Side-chain replacements in a minibinder against a Branchiibius TfoX domain

The target is a TfoX N-terminal domain-containing protein from Branchiibius, and the sequence used here may be one domain of it. The binding site lies across several strands and their neighbouring loops, where nonpolar side chains mix with charged ones. All structures are computer models, and every effect on binding is predicted from them rather than measured.

Target sequence: MEEIELLGRVRERLLTAGDVQEKRMFGSIAFMVNGTLRLAVGEKEDRVMMVRVDPEEYDEALAREGAAPAVMKARSMRNYLFLSDAAVVEDVDLQWWVDLALRSPDSTN

Starting binder sequence: MTLKEYYNEFKEYIEKASEEKMELLESDPEGFTLRAMLAFGSKEPDEEYLKGIKKVIEKLLKQ

A model of the two together, with the target as the first chain:
């Protein structure tokens, strides 16, 4: 799936999400929603998206196809998951992930 | 220190920090955002990102 196509699909689903700011970081697009990093869209096949998750929903979200722990240098980020393109091929699945990210706790939690 | 040196210091911090120091970083919204995008991104950091790293290092690591 091309990054431009996925960006459009994500932007459409954020139209009513409140205060959304896009920031380019490392060539990827970070979506700041009400001041919190809730989503990012990138170009790597195994991590086309990163989503912020509520800790109470983490295990359920991780069990979905295409979800993986967000890991850097063997350290996981407890509030985020990486998604492969398999996670978001279908619009119903993309919507589920966007909704999950939008209900995640604010960044200070 | 140069922006590149701050960036290298930030990466080493994430790699080597104790659990307590990682919690300090993660309690700061800007620091947490910069860490998350460092893990996710696949290209070279932008100048604005590097300035953010310097700011976070100076705020959190210079107590």
């Amino acid at each position: 799936m091309e990054e431009i196509e996925l960006l459009g699909r994500v932007r459409e689903r954020l139209l009513t999400a409140g205060d959304v700011q896009e920031k380019r970081m490392f060539g990827s697009i970070a979506f700041m929603v009400n001041g919190t990093l809730r989503l990012a869209v990138g170009e790597k096949e195994d991590r086309v998206m990163m989503v912020r998750v509520d800790p109470e929903e983490y295990d359920e979200a991780l069990a979905r196809e295409g979800a993986a722990p967000a890991v850097m240098k063997a350290r996981s980020m407890r509030n985020y998951l990486f998604l492969s393109d398999a996670a978001v091929v279908e619009d119903v699945d993309l919507q589920w992930w966007v909704d999950l990210a939008l209900r995640s706790p604010d960044s200070t939690n | 220190m140069t922006l590149k040196e701050y960036y290298n210091e930030f990466k080493e911090y994430i790699e080597k920090a104790s659990e307590e120091k990682m919690e300090l970083l993660e309690s700061d919204p800007e620091g947490f955002t910069l860490r998350a995008m460092l893990a996710f991104g696949s290209k070279e950091p932008d100048e604005e990102y590097l300035k953010g790293i310097k700011k976070v290092i100076e705020k959190l690591l210079k107590q």

The binder has 63 residues. Its third helix lies against the target's strands, its first two helices approach the loop bearing target Arg75, and its fourth helix and the preceding loop meet target Phe26. Each variant is made from, and compared with, the best design so far, called the parent. All replacements are in the binder.

In the alanine 39 to isoleucine variant, predicted binding is much weaker than in the parent. Ala39, in the third helix, rests against target Met72 and Met77, whereas the variant cannot be placed reliably on the target. A bulky, branched side chain probably does not fit here.

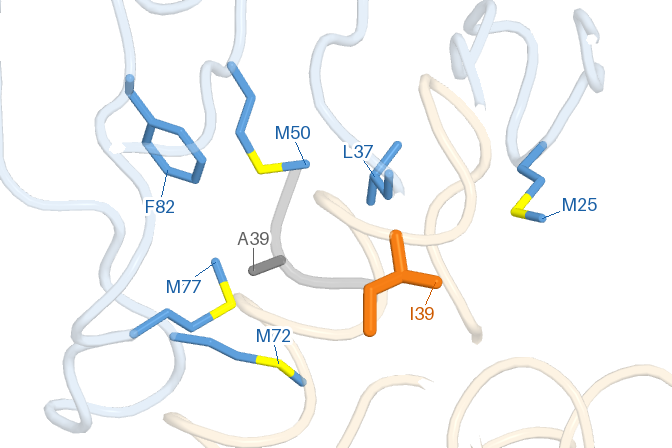
Alanine 39 to isoleucine, laid onto the parent's pose near target Met72 and Met77, with the old side chain gray, the new one orange and target residues blue. In every panel, a dashed line is a polar contact in that particular model; some don't hold up in repeat predictions, and the text doesn't count them.

The predicted outcome of lysine 43 to glycine with tyrosine 49 to aspartate is a large improvement, and this variant becomes the parent. In the loop, Gly43 gives up the lysine's salt bridge with target Glu43 and its side-chain contact with target Phe26, but keeps the backbone hydrogen bond to Phe26. In the fourth helix, Asp49 touches target Met25 and Phe26 as the tyrosine did, and adds a hydrogen bond to the Phe26 backbone. Binder Met37 and Ile53 also reach Phe26, while Tyr7 recedes from it. The smaller residues may let the target loop settle closer, although this variant cannot separate their contributions.

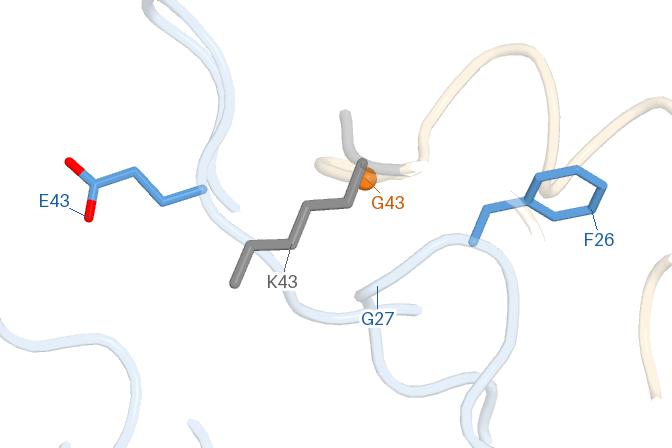
Lysine 43 to glycine, with target Phe26, Gly27 and Glu43.

Alanine 39 to serine with aspartate 49 to serine is expected to weaken the complex greatly. Ser39 keeps a backbone hydrogen bond to target Arg47 and contact with Met72, but loses Met77. Ser49 loses both target Met25 and the hydrogen bond to Phe26. A hydroxyl may be unwelcome between methionines, or serine may be too short to stand in for aspartate.

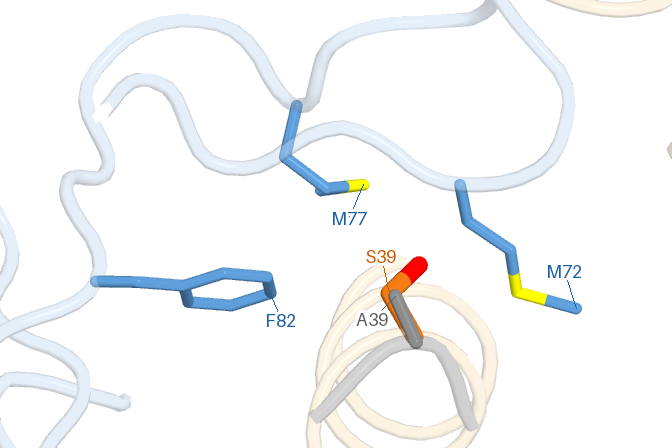
Alanine 39 to serine, with target Met72, Met77 and Phe82.

Introduced into the parent, phenylalanine 32 to glutamate produces a predicted gain in binding and is carried forward. Phe32, early in the third helix, lies against target Tyr80. Glu32 instead forms a salt bridge with target Arg52 and a hydrogen bond to Asn79, and binder Pro29 comes into contact with target Ser107 and Thr108. This polar edge of the site seems better served by a complementary charge than by an aromatic ring.

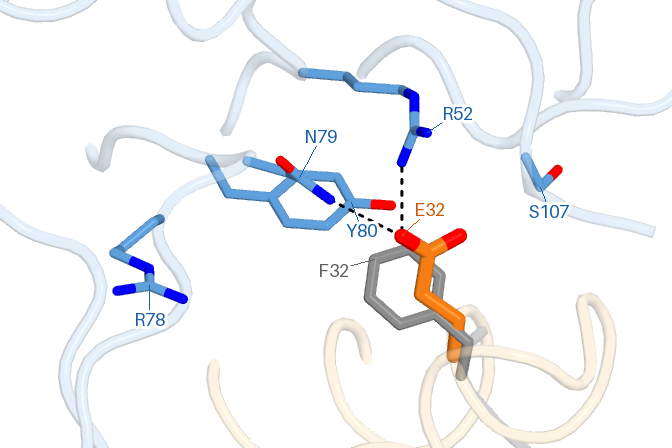
Phenylalanine 32 to glutamate, with target Arg52, Asn79 and Tyr80.

The modelled interface after tyrosine 7 to methionine and glycine 41 to arginine is much less stable, and the binder sits differently. Tyr7, in the first helix, only grazes target Phe26, and Met7 makes no lasting contact. Gly41, just beyond the third helix, lies lightly against target Phe26, Ser28, Lys44 and Arg47. Arg41 ends up against target Lys23, Met25 and Met32, with its positive charge near that of the lysine. Its bulk and charge are the likelier cause, though neither replacement is tested alone.

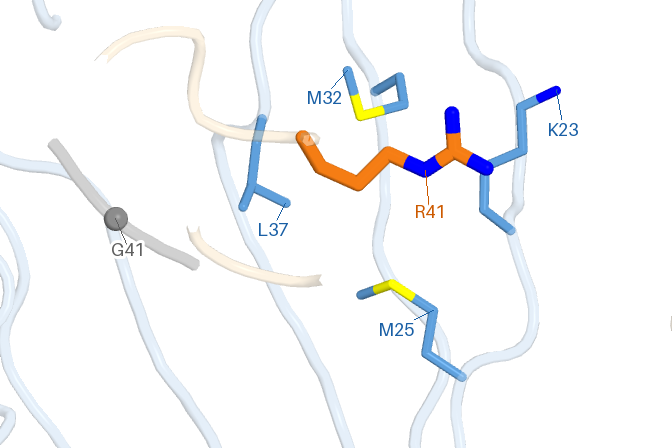
Glycine 41 to arginine, with the parent laid onto the new pose near target Lys23, Met25 and Met32.

In the phenylalanine 40 to tyrosine variant, the computed association is weaker than in the parent. Phe40 ends the third helix and fills a pocket lined by target Ser28, Ala40, Val41, Gly42, Arg47, Val48, Met49, Met50 and Phe82. Tyr40 keeps most of this packing and forms hydrogen bonds to the backbone of Gly42, Val48 and Met49. These apparently fail to repay the cost of accommodating a hydroxyl and stripping it of water.

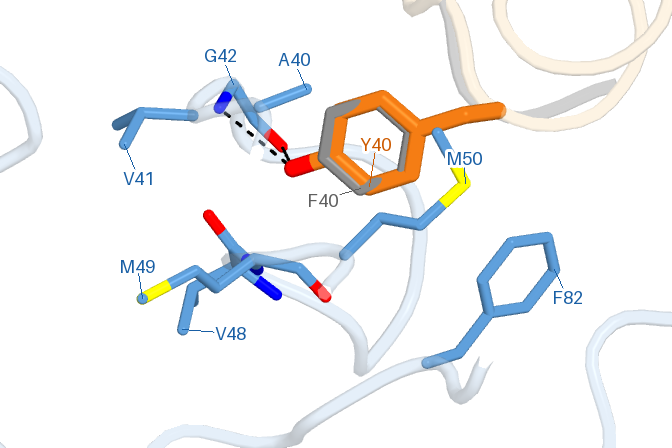
Phenylalanine 40 to tyrosine, with target Val41, Gly42, Val48, Met49, Met50 and Phe82.

For serine 27 to lysine, the predicted outcome is essentially no change, and the parent is kept. Both residues, in the second helix, merely brush target Thr108. Elsewhere, binder Glu19 gains a salt bridge with target Arg75 and binder Ala39 loses touch with target Met77, to no net effect.

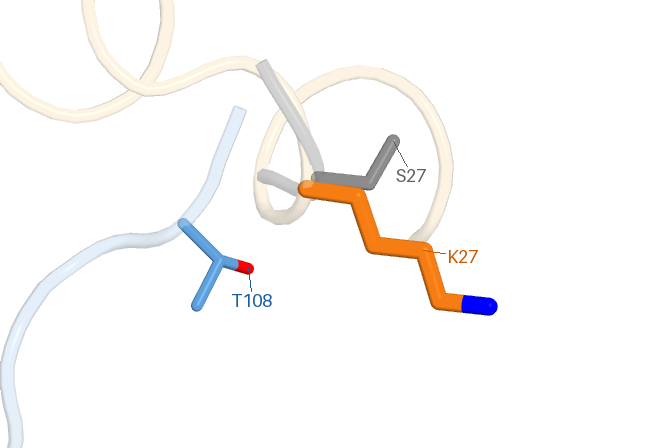
Serine 27 to lysine, with target Thr108.

Isoleucine 14 to tyrosine with leucine 34 to phenylalanine is expected to weaken the complex considerably. In the first helix, Tyr14 reaches target Met72 but lacks the backbone hydrogen bond that Ile14 makes to target Arg75. In the third, Phe34 meets target Met25 and Phe26 just as leucine does. Either ring might crowd its surroundings, but the contacts do not show which is responsible.

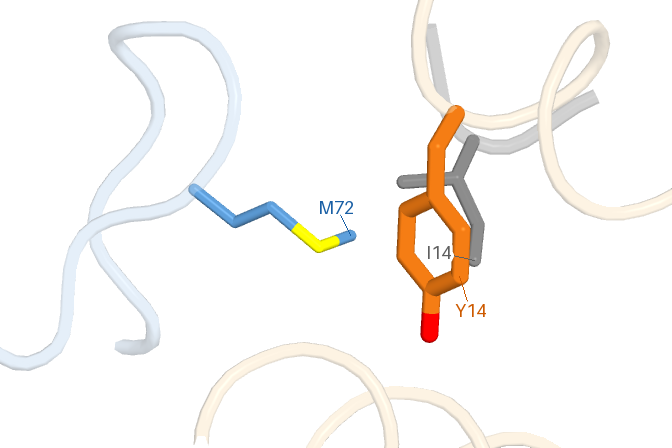
Isoleucine 14 to tyrosine, with target Met72.

Together, aspartate 49 to isoleucine and isoleucine 53 to tyrosine produce a large predicted loss in binding. Both fourth-helix positions now touch target Met25 and neither touches Phe26, so the aspartate's hydrogen bond is gone. Binder Ser42 also loses its bond to the backbone of target Gly27, and binder Ile14 its bond to target Arg75. The pair appears to loosen the hold on the Phe26 loop.

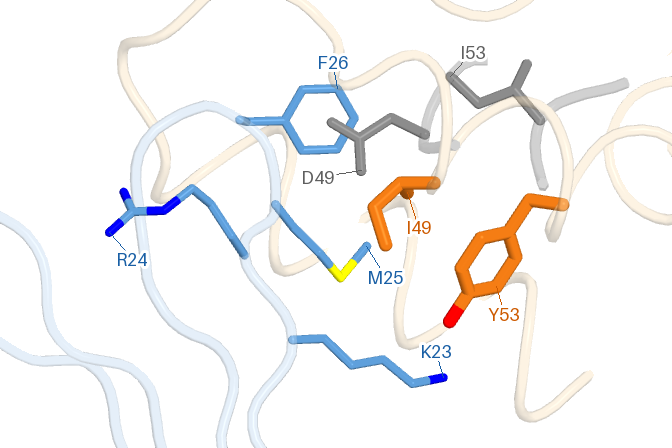
Aspartate 49 to isoleucine and isoleucine 53 to tyrosine, with target Met25 and Phe26.

After methionine 22 to glutamate and aspartate 49 to phenylalanine, the interface is predicted to be far less stable. In the second helix, Glu22 trades packing against target Arg75 for a salt bridge with it, while the backbone bonds from binder Ile14 and Ala17 to that arginine disappear. Phe49 still touches target Met25 and Phe26, but its ring cannot supply the aspartate's hydrogen bond. The new charge pair evidently does not offset the combined losses.

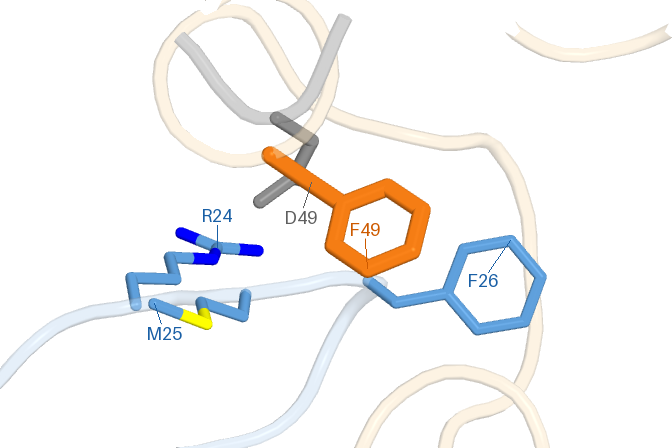
Aspartate 49 to phenylalanine, with target Arg24, Met25 and Phe26.

In the variant with alanine 17 to glycine and proline 29 to valine, modelled binding is about as strong as in the parent, which is retained. Gly17, in the loop after the first helix, preserves the bond to target Arg75, which needs only backbone atoms. Val29, at the start of the third helix, keeps target Ser107 and exchanges Thr108 for contact and a backbone hydrogen bond with Asn109. The target's tail seems to accept either arrangement.

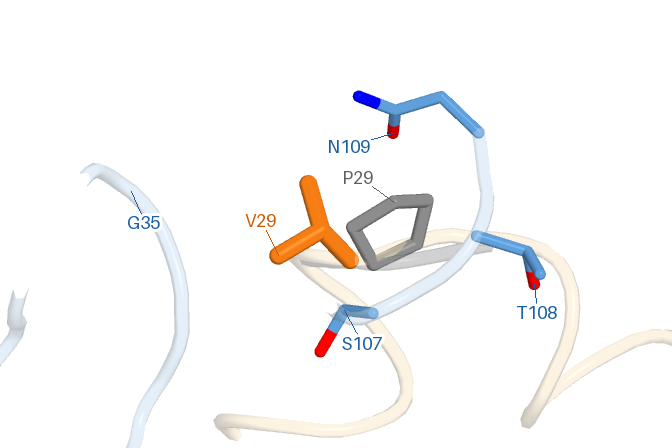
Proline 29 to valine, with target Ser107, Thr108 and Asn109.

The computed outcome of serine 27 to arginine with glutamate 32 to phenylalanine is a loss. Arg27 finds no steady partner where serine had only slight contact. Phe32 returns to target Tyr80, forfeiting the bonds to Arg52 and Asn79, and binder Pro29 leaves the target's tail. Since this undoes a replacement that helped on its own, position 32 is the probable cause.

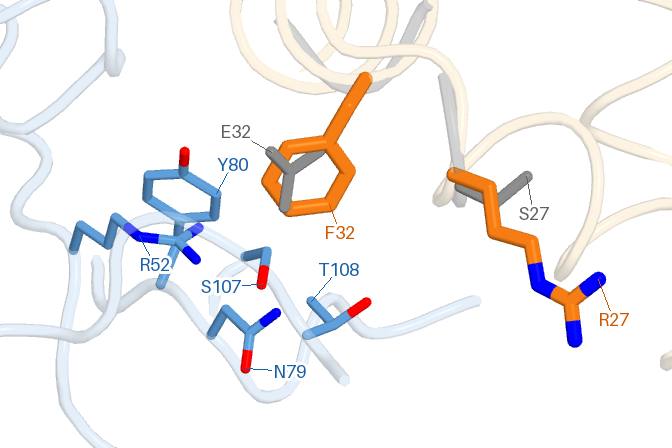
Glutamate 32 to phenylalanine and serine 27 to arginine, with target Arg52, Asn79, Tyr80 and Thr108.

Aspartate 49 to tyrosine is expected to weaken the complex. The restored tyrosine touches target Met25 and Phe26 without the backbone hydrogen bond, and binder Ser42 loses its bonds to target Ser28. This isolated reversal indicates that Asp49 contributes in its own right, though it does not establish what Gly43 adds.

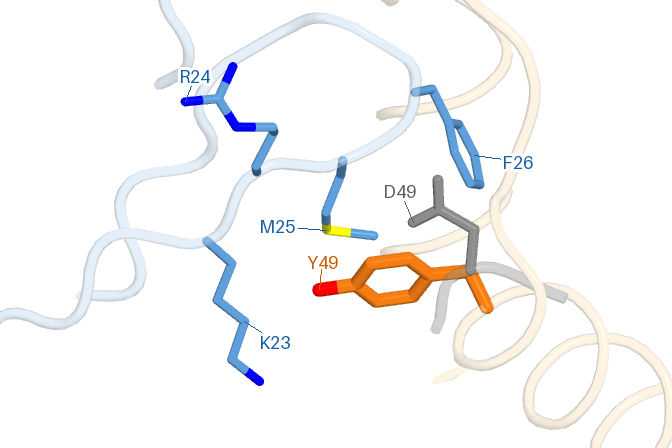
Aspartate 49 to tyrosine, with target Arg24, Met25 and Phe26.

Introduced into the parent, serine 27 to glutamate produces no appreciable change in predicted binding and is not adopted. Like serine and lysine, glutamate only skims target Thr108. Tolerance of either charge suggests that this position lies mostly outside the interface.

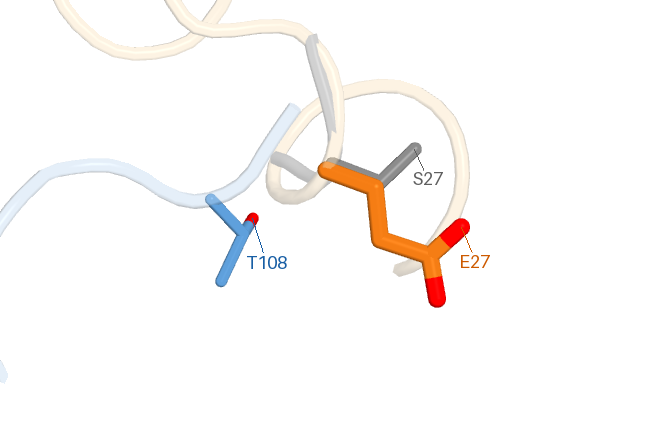
Serine 27 to glutamate, with target Thr108.

The modelled interface after aspartate 49 to methionine is less stable. Methionine keeps the contacts with target Met25 and Phe26 but not the hydrogen bond, and binder Ser42 loses its bonds to target Gly27 and Ser28. Every substitute tried for Asp49 lacks the bond to Phe26, suggesting that the short carboxylate side chain secures this loop in a way that packing alone cannot.

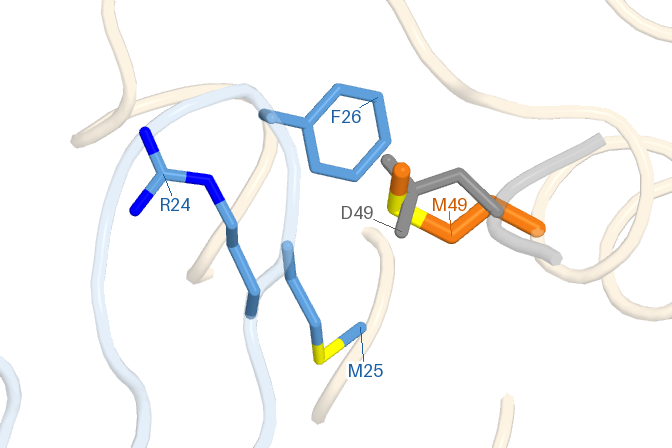
Aspartate 49 to methionine, with target Arg24, Met25 and Phe26.

With glutamate 15 to isoleucine and glutamate 44 to aspartate, predicted binding is about as strong as in the parent, which again stands. In the first helix, Ile15 lies against target Lys73, which the glutamate scarcely reaches. In the loop, Asp44 stays as marginal to target Phe26 and Gly27 as its predecessor. Both positions appear peripheral.

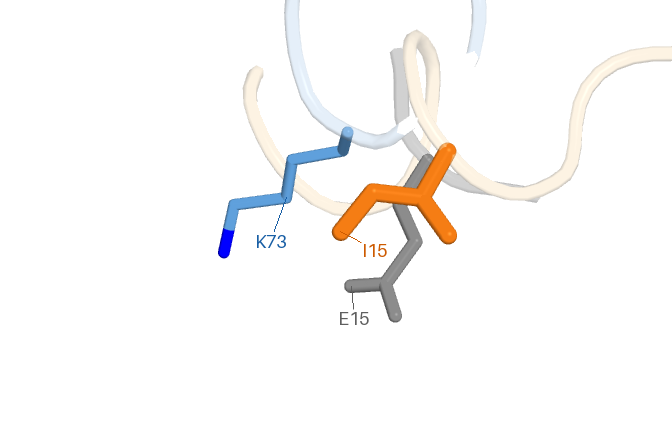
Glutamate 15 to isoleucine, with target Lys73.

The predicted outcome of phenylalanine 40 to isoleucine with isoleucine 53 to valine is a large loss. In the parent, Phe40 fills its pocket and Ile53 touches target Phe26, but the variant yields no dependable arrangement from which to read contacts. A shorter, branched side chain probably fills the pocket poorly, although the valine may share responsibility.

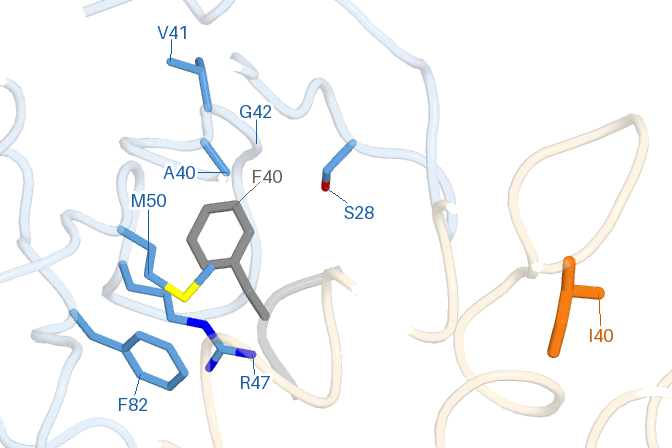
Phenylalanine 40 to isoleucine, laid onto the parent's pose near target Val41, Arg47, Met50 and Phe82.

Arginine 35 to isoleucine with glycine 43 to aspartate is expected to weaken the complex severely. Ile35, in the third helix, retains the arginine's contact with target Met77. Asp43 loses the glycine's backbone bond to target Phe26, and neighbouring Ser42 loses backbone-mediated bonds to target Gly27 and Ser28. The disruption points toward position 43, but lysine also maintains the Phe26 bond, so glycine is not uniquely able to make it.

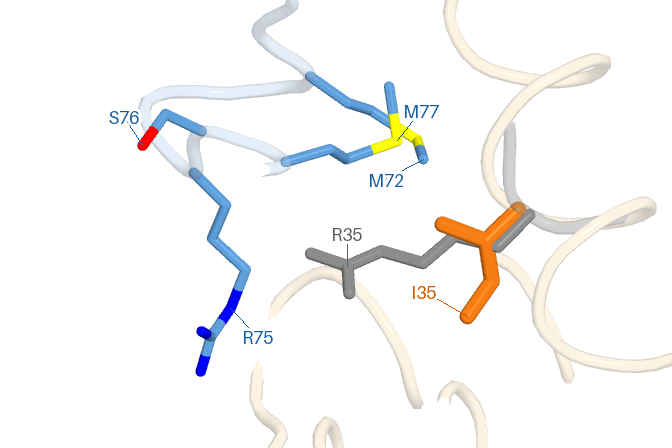
Arginine 35 to isoleucine, with target Arg75, Ser76 and Met77.

The best design overall carries phenylalanine 32 to glutamate, lysine 43 to glycine and tyrosine 49 to aspartate. It is predicted to bind much better than the starting binder, and its interface is modelled with confidence.

Final binder sequence: MTLKEYYNEFKEYIEKASEEKMELLESDPEGETLRAMLAFGSGEPDEEDLKGIKKVIEKLLKQ

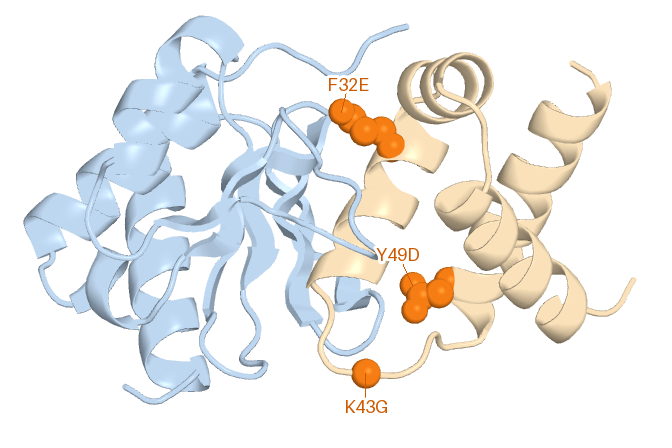
The final complex, with the target pale blue, the binder pale orange and side chains that differ from the start as orange spheres.

For this target, the predictions favor a binder with a nonpolar core on its third helix. Phe40 suits the pocket around target Met50 and Phe82 better than tyrosine does, and the small Ala39 suits the space beside target Met72 and Met77. Binder Thr33, Leu34, Ala36, Met37 and Leu38 complete this face, though none is tested alone. Around the core, the predictions favor specific polar pairings: Glu32 for target Arg52 and Asn79, and Asp49 for the backbone of target Phe26. Binder Ser42 and Gly43 hold the same target loop through hydrogen bonds, with Ile53 against Phe26, while the backbone of binder Ile14 and Ala17 engages target Arg75.

The predictions argue against branched bulk at binder position 39, a hydroxyl on the ring at 40, and aromatic or nonpolar substitutes at 49. On the weaker evidence of paired replacements, they also discourage isoleucine at 40, arginine at 41 and aspartate at 43. Positions 15, 17, 27, 29 and 44 appear tolerant, but none of the replacements there brings a predicted gain.